# Fitting a helical minibinder to a DUF732 protein

A surface that mixes hydrocarbon with charged and polar groups poses a chemical problem: a binder must fit its shape while paying for whatever water it strips away. The target here, a DUF732 domain-containing protein from Mycobacteriaceae, offered such a mixture on a largely helical surface. Every structure and binding effect described here was computed and would need to be confirmed by experiment.

Target sequence: MITHLNRLLATCGLASIGLIAAAPAQADQYDFVADLDSNGVLYSSILDVIDQGKMACRLMRSGAGVPAALNFVSRGGYSDFETGIIVADASIYMCPDTQPVVRAFLHPAGNGNTST

Starting binder, 93 residues: NLLEKIREAVEKIGERLAKKFPGLSAKTKEYIFNIASLMGYVMAKSLKENEEEDEDEEEEVEELLEEFEMSLVRLYKRFEKREKKEKEEEEKQ

Here is the predicted structure of the unmutated complex.
Amino acid sequence: MITHLNRLLATCGLASIGLIAAAPAQADQYDFVADLDSNGVLYSSILDVIDQGKMACRLMRSGAGVPAALNFVSRGGYSDFETGIIVADASIYMCPDTQPVVRAFLHPAGNGNTST
Amino acid sequence: NLLEKIREAVEKIGERLAKKFPGLSAKTKEYIFNIASLMGYVMAKSLKENEEEDEDEEEEVEELLEEFEMSLVRLYKRFEKREKKEKEEEEKQ
Repeated sequence: MITHLNRLLATCGLASIGLIAAAPAQADQYDFVADLDSNGVLYSSILDVIDQGKMACRLMRSGAGVPAALNFVSRGGYSDFETGIIVADASIYMCPDTQPVVRAFLHPAGNGNTST
Repeated sequence: NLLEKIREAVEKIGERLAKKFPGLSAKTKEYIFNIASLMGYVMAKSLKENEEEDEDEEEEVEELLEEFEMSLVRLYKRFEKREKKEKEEEEKQ
């Protein structure tokens, strides 16, 4: 009848993930670029746009503020929409400690916050 | 003054669109609103630098706000897709 069956069929497994702790401290920049791509931002180089996001973070942290970050990024040849998206995504994905700076810029409180 | 008017218009557009996408989380809506406000600031600053004393800017601003709204709708749709994917992954666990 069936003579015999001596083969172990292969497995499947595997798919496990590679975890990705990926670029460990840099996973946030992947989310940053992925969101730029989803919004149709046209950058010439992934490394350049990541560096531009990092500089925007440094400017916002240094007290130069959101206008300085926007001016810097806009010099990279981006449209007005692209510039705003790059700065917003940098603040969210790469330097979330700057979110209060961004929020204060967008919604200046009438008083209280600036005196000291 | 034009900058403030553009900021207000951008905020109103963002609030109106947030109501059209009620299934998104409050955190996601706040994030998109902040992006929209930054985009509006850059638009207003660009116009101000190019035409400091032009009364016809209101018509150009209106066209720009229409393009802004379309871009913002696209952004909301991308987040809807992203949140749907997250829910599907939770169900598989």

The binder met the target through its second and third helices. Each mutant was made from, and compared with, the best design so far, called the baseline. Residues belong to the binder unless labelled as the target's.

## Helix 2 and its neighbour, helix 3

When the binder was mutated by Y41A/V42A, it was predicted to bind the target less strongly. On helix 2, Y41 had rested against target L70 and F105, and V42 against target L70 and D80. The mutant could not be placed reliably on the target. Two alanines probably left too little hydrocarbon to cover this patch, although the cost could not be divided between them.

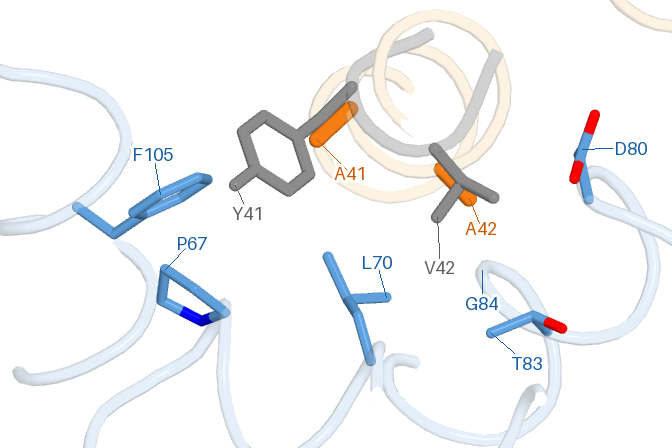
Y41A/V42A is shown near target L70, D80 and F105, with old side chains gray, new ones orange and target residues blue. Here and below, any dashes link polar atoms that lie close in one sampled model; the text counts only contacts that most of the models share.

For E67T, predicted binding was essentially unchanged from the baseline. Neither glutamate nor threonine made a lasting target contact from this helix 3 position, so there was apparently little to gain or lose. The starting design remained the baseline.

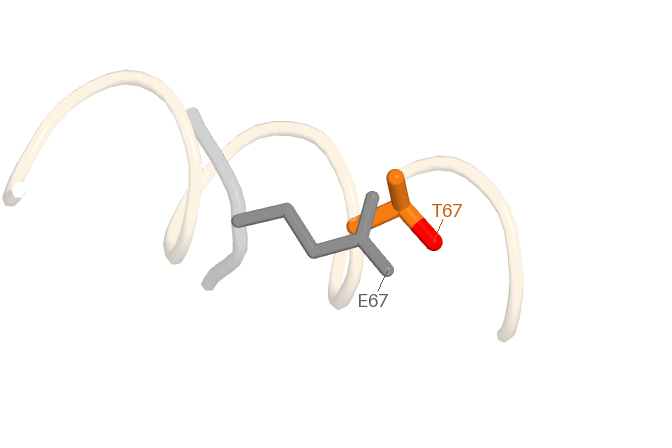
E67T is shown with no target residue close enough to draw.

The binder carrying K45M/R78N outperformed the baseline in predicted binding. K45 had hydrogen-bonded to target N71, and methionine packed against that residue instead. R78 had lain against target S38 and N39, with a hydrogen bond to the backbone of the former, whereas the shorter asparagine only grazed them. Binder M39 also gained contact with target D80. Removing two charges from the interface may have lowered the cost of shedding water, but neither mutation was tested alone. Both were carried forward.

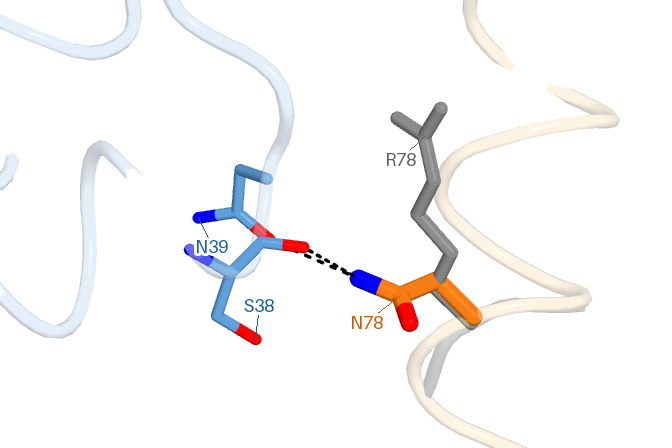
R78N is shown beside target S38 and N39, with the old binder laid onto the new pose.

## The early turns of helix 2

The Y31T mutant's modelled grip on the target was looser than before. The tyrosine had hydrogen-bonded to target D35, N39 and D89 while packing against target D89 and I92. With threonine, no trustworthy bound arrangement emerged. Threonine retains a hydroxyl but probably lacked the reach to replace those contacts, and Y31 stayed.

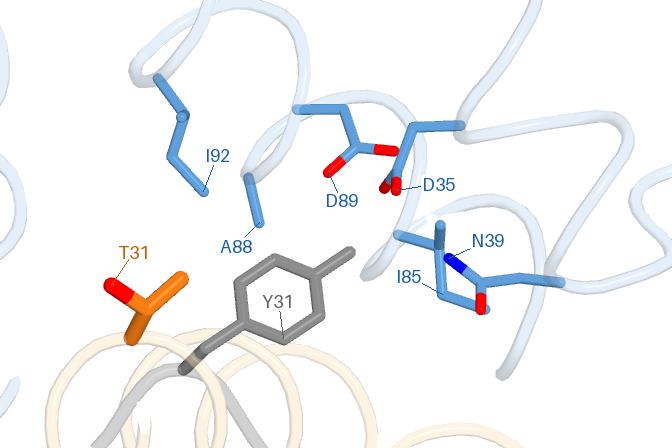
Y31T is shown among target D35, N39, D89 and I92.

Introducing N34L into the baseline improved its computed grip. Asparagine had touched target L106, while leucine lay against target I92, Q99 and R103. The binder shifted its pose, gaining contacts from I35 to target A88 and I92 and from L38 to target V102, while Y31 lost its hydrogen bonds. Leucine suits both an isoleucine and the carbon stems of long polar side chains, so better nonpolar packing plausibly outweighed the lost bonds. N34L joined the baseline.

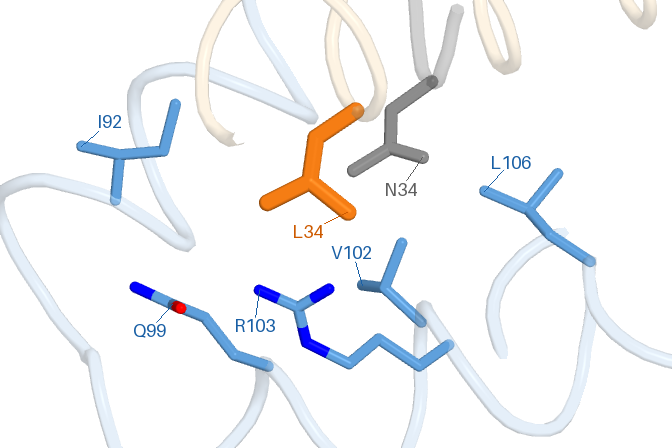
N34L is shown with target I92, Q99, V102, R103 and L106.

## Around target F81, and out to helix 1

With F68W in place, predicted binding was weaker than for the baseline. F68 on helix 3 had packed against target F81, but tryptophan found no stable partner. Y31 regained hydrogen bonds to target D35 and D89, while L34, I35 and M39 lost contact with target Q99, I92 and I85, respectively. The larger ring may have fitted poorly and disturbed the seating of helix 2. It was not kept.

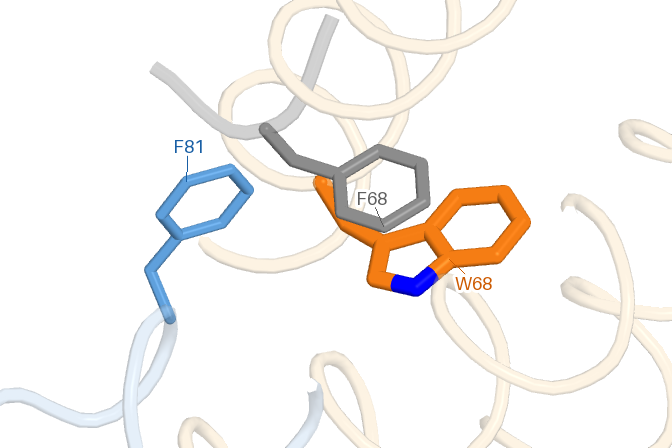
F68W is shown beside target F81.

Once mutated by R7A/E67T, the binder was expected to bind less strongly. Position 7 on helix 1 had no persistent target contact as either residue. E67, which by now packed against target F81, lost that contact as threonine, and L34 parted from target Q99. Those losses may have mattered, but an indirect effect of R7A could not be excluded. The pair was discarded.

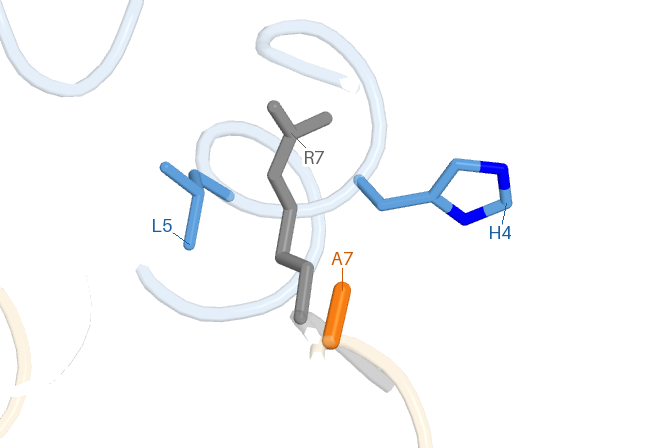
R7A is shown with target H4 and L5, the old binder laid onto the new pose.

## The middle of helix 2

For L38I, computed binding deteriorated sharply relative to the baseline. L38 had nestled among target G84, V87, A88, V102 and F105, and the mutant had no dependable pose. The two isomers are similarly hydrophobic, but isoleucine branches closer to the backbone, which suggests that this pocket selected for shape. Leucine was retained.

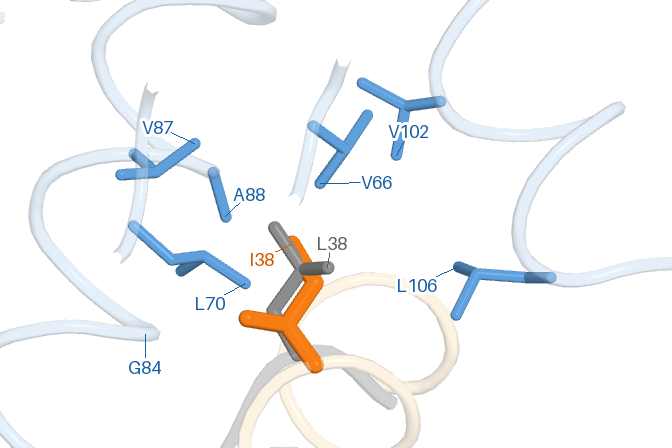
L38I is shown near target G84, V87, A88 and V102, with the mutant laid onto the earlier pose.

The binder carrying I35N/R82S fell far short of the baseline in predicted binding. I35 had covered target I85, A88 and I92, and R82 on helix 3 had formed a salt bridge with target D35. The mutant's position on the target was uncertain. Setting an amide against hydrocarbon and removing a charge pair could each have been costly, and this mutant did not separate them. Neither was kept.

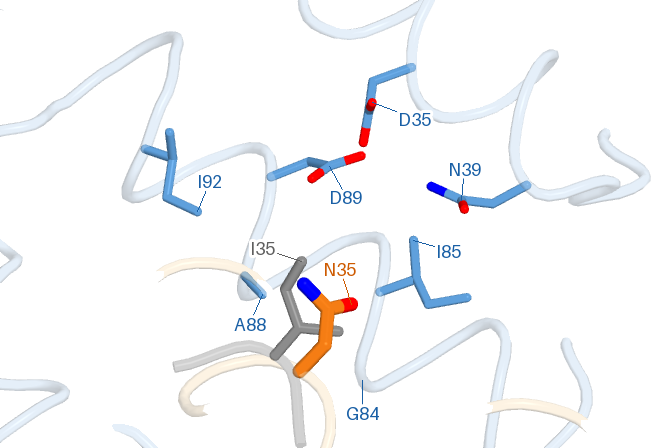
I35N is shown near target I85, A88 and I92.

The S37G mutant's predicted hold on the target was tighter than before. Serine had packed against target L106, which glycine scarcely reached, but F33 now met that leucine and L38 gained target V66. Glycine usually destabilizes a helix, so the benefit may have come from letting its neighbours settle closer. S37G entered the baseline.

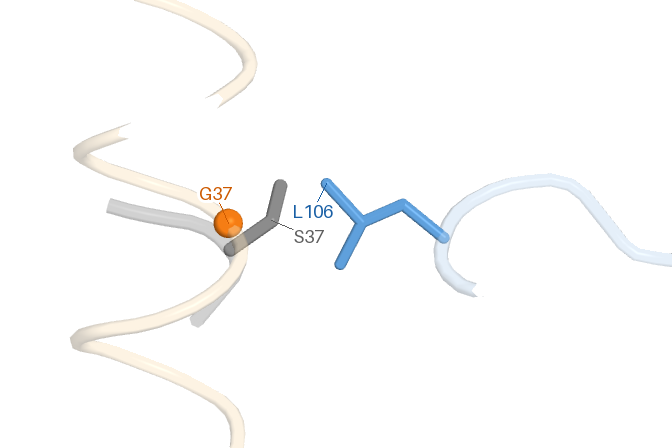
S37G is shown beside target L106.

## Helix 3 along target D35, N39 and F81

Adding L75V to the baseline strengthened its modelled grip. Leucine had only brushed target N39, whereas the smaller valine packed against it. Meanwhile L34, I35 and L38 lost contact with target I92, I85 and V66, respectively. A better local fit is possible, though the contacts did not fully explain the gain. L75V was carried forward.

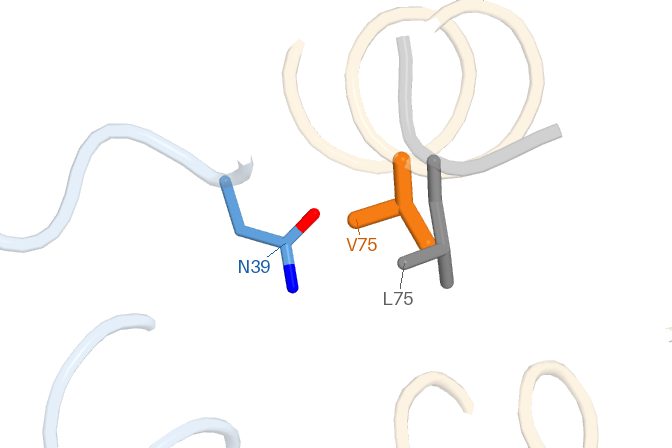
L75V is shown beside target N39.

With V75N in place, computed binding was far weaker than for the baseline. The new asparagine hydrogen-bonded to target N39, and R74 gained a bond to that residue's backbone, but N78 lost the bond it had by then formed to the same residue. The new polar contacts apparently did not repay that loss and the loss of valine's packing. Asparagine is also a poor helix former. V75 stayed.

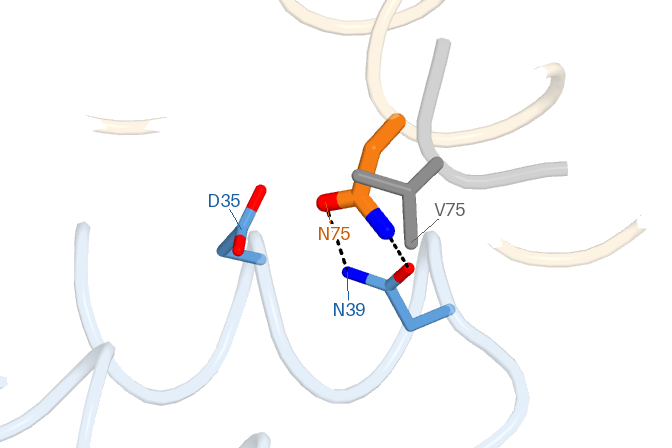
V75N is shown with target D35 and N39.

When E67T was made in this baseline, the binder was predicted to bind about as strongly. This time both glutamate and threonine packed against target F81, and R74 gained a hydrogen bond to the backbone of target S38. Contact with the ring seemed not to require a carboxylate. The baseline was unchanged.

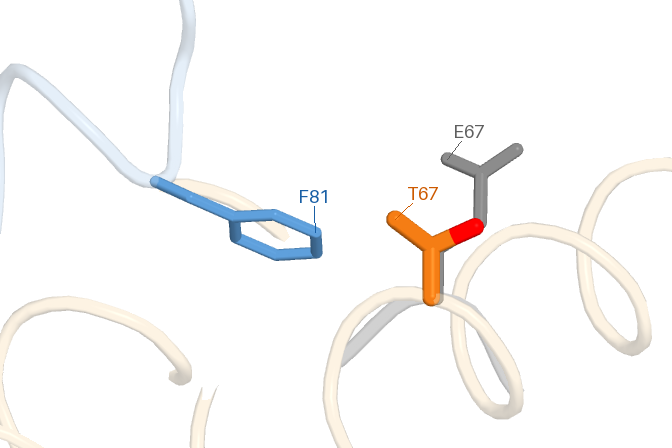
E67T is shown beside target F81.

For R74I, expected binding stayed level with the baseline. Arginine had lain against target N39 and G40, and isoleucine kept only the first of these contacts. The positive charge therefore seemed to contribute little. The mutation was not adopted.

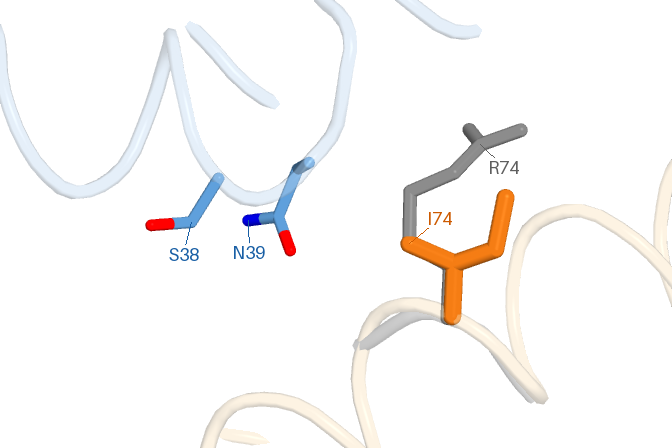
R74I is shown near target S38 and N39, with the old binder laid onto the new pose.

The binder carrying E67R/F79D greatly underperformed the baseline in modelled binding. R67 still packed against target F81. F79 had only skimmed target D35 and Y93, but aspartate brought a negative charge close to target D35. R82 lost its salt bridge to that residue and V75 lost target N39, although L34 regained target I92. Charge repulsion is a plausible cause, but F79D was not tested alone. Both mutations were dropped.

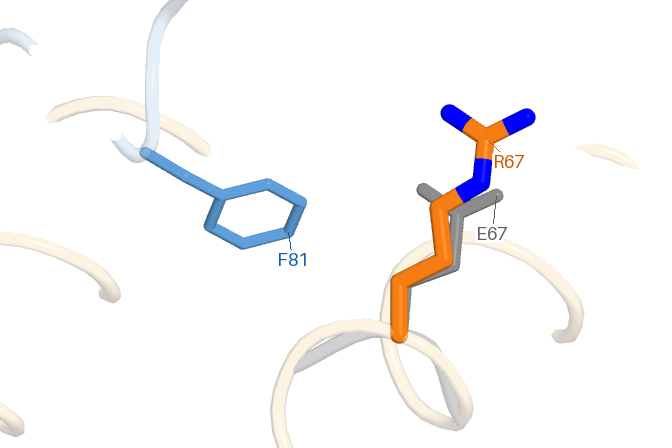
E67R is shown beside target F81, with the old binder laid onto the new pose.

## The rim from target I92 to N39

The Y31R/N50R mutant's computed grip was neither tighter nor looser than before. Arginine at position 31 packed against target I92 as tyrosine had, presumably through its carbon stem, while position 50 made no sustained contact in either form. L34 gained target I92, and R74 hydrogen-bonded to the backbone of target N39, without a net benefit. The baseline stood.

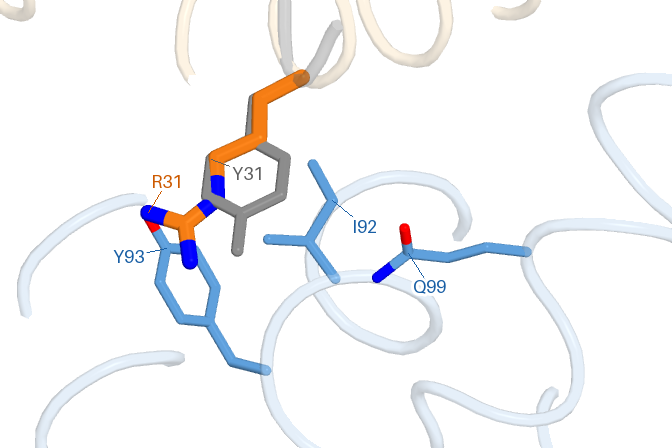
Y31R is shown with target I92, Y93 and Q99.

Placing T28A/Y31R on the baseline left its predicted grip much the same. Neither residue at position 28 engaged the target consistently, and R31 and L34 again met target I92. Set beside Y31T, the arginine mutants suggested that reach mattered more than aromaticity at position 31, although threonine had been tested before the pose shifted. This pair was not retained.

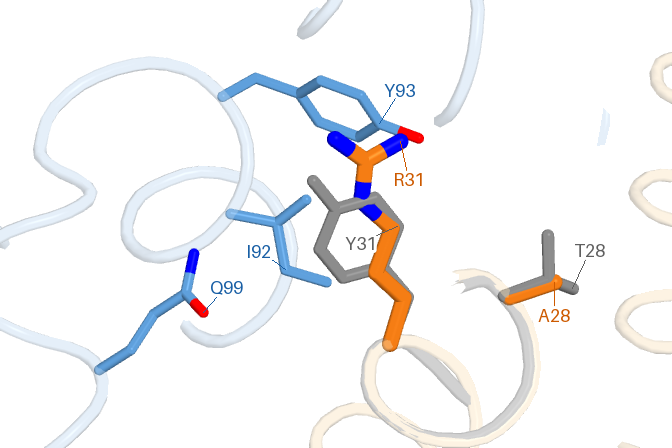
T28A/Y31R is shown with target I92, Y93 and Q99.

With R82Q in place, modelled binding was about the same as for the baseline. Glutamine gave up both the salt bridge to target D35 and a hydrogen bond to target Y93. Such bonds often yield little where water competes for both partners. This pointed toward I35N as the likelier cause of the I35N/R82S setback, although serine was not tested alone. R82 stayed.

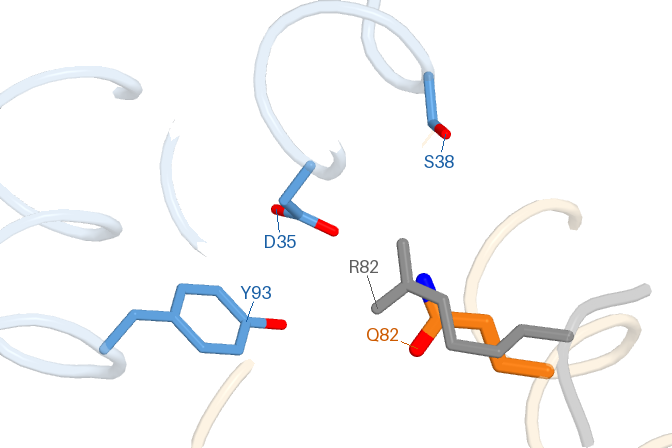
R82Q is shown near target D35, S38 and Y93.

Mutated by R74L, the binder was expected to bind about as strongly as the baseline. Leucine, like isoleucine, kept contact with target N39 and lost target G40. The position seemed to accept charged or nonpolar side chains, and the baseline was left as it was.

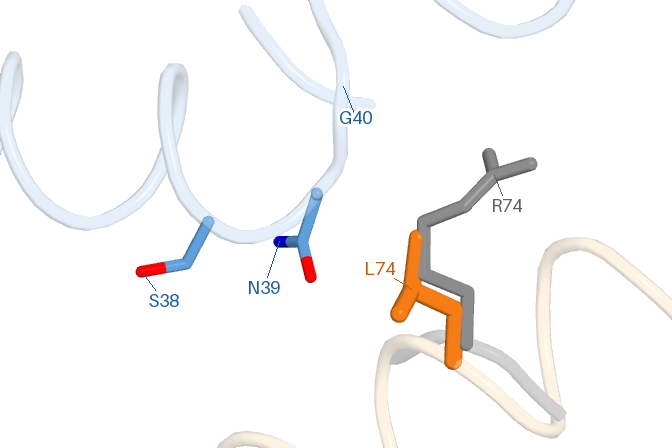
R74L is shown near target S38, N39 and G40.

## The interface as a whole

The best design carried N34L/S37G/K45M/L75V/R78N. It was predicted to bind far better than the starting binder, with a confidently modelled interface.

Final sequence: NLLEKIREAVEKIGERLAKKFPGLSAKTKEYIFLIAGLMGYVMAMSLKENEEEDEDEEEEVEELLEEFEMSLVRVYKNFEKREKKEKEEEEKQ

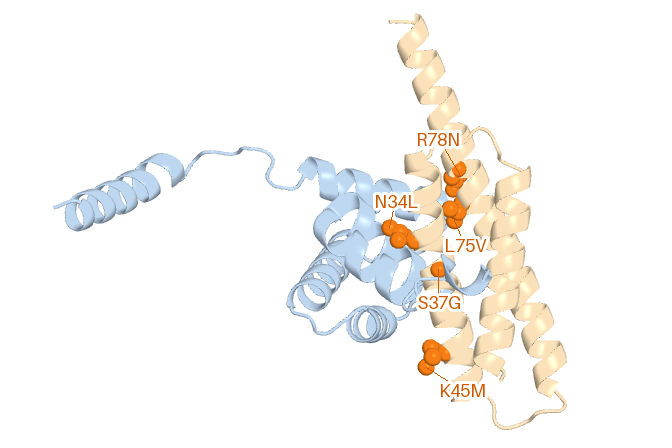
The final complex is shown with the target pale blue, the binder pale orange and side chains that differ from the start as orange spheres.

The predictions favored a nonpolar face on helix 2. At its centre, leucine at position 38 sat among target G84, V87, A88, V102, F105 and L106. Leucine also suited position 34, and glycine suited position 37. I35 against target A88 and I92, and Y41 and V42 against target L70, appeared worth preserving, though that evidence came from paired mutations. Position 31 seemed to need a long side chain able to reach target I92.

On helix 3, the predictions favored phenylalanine at position 68 against target F81 and valine at position 75 against target N39. N78 helped when introduced together with M45 on helix 2, while positions 74 and 82 tolerated the single mutations tried. The computed results argued against isoleucine at 38, tryptophan at 68 and asparagine at 75 and, less certainly, against a polar residue at 35 or an acid near target D35. Overall, they favored well-fitted packing over additional hydrogen bonds.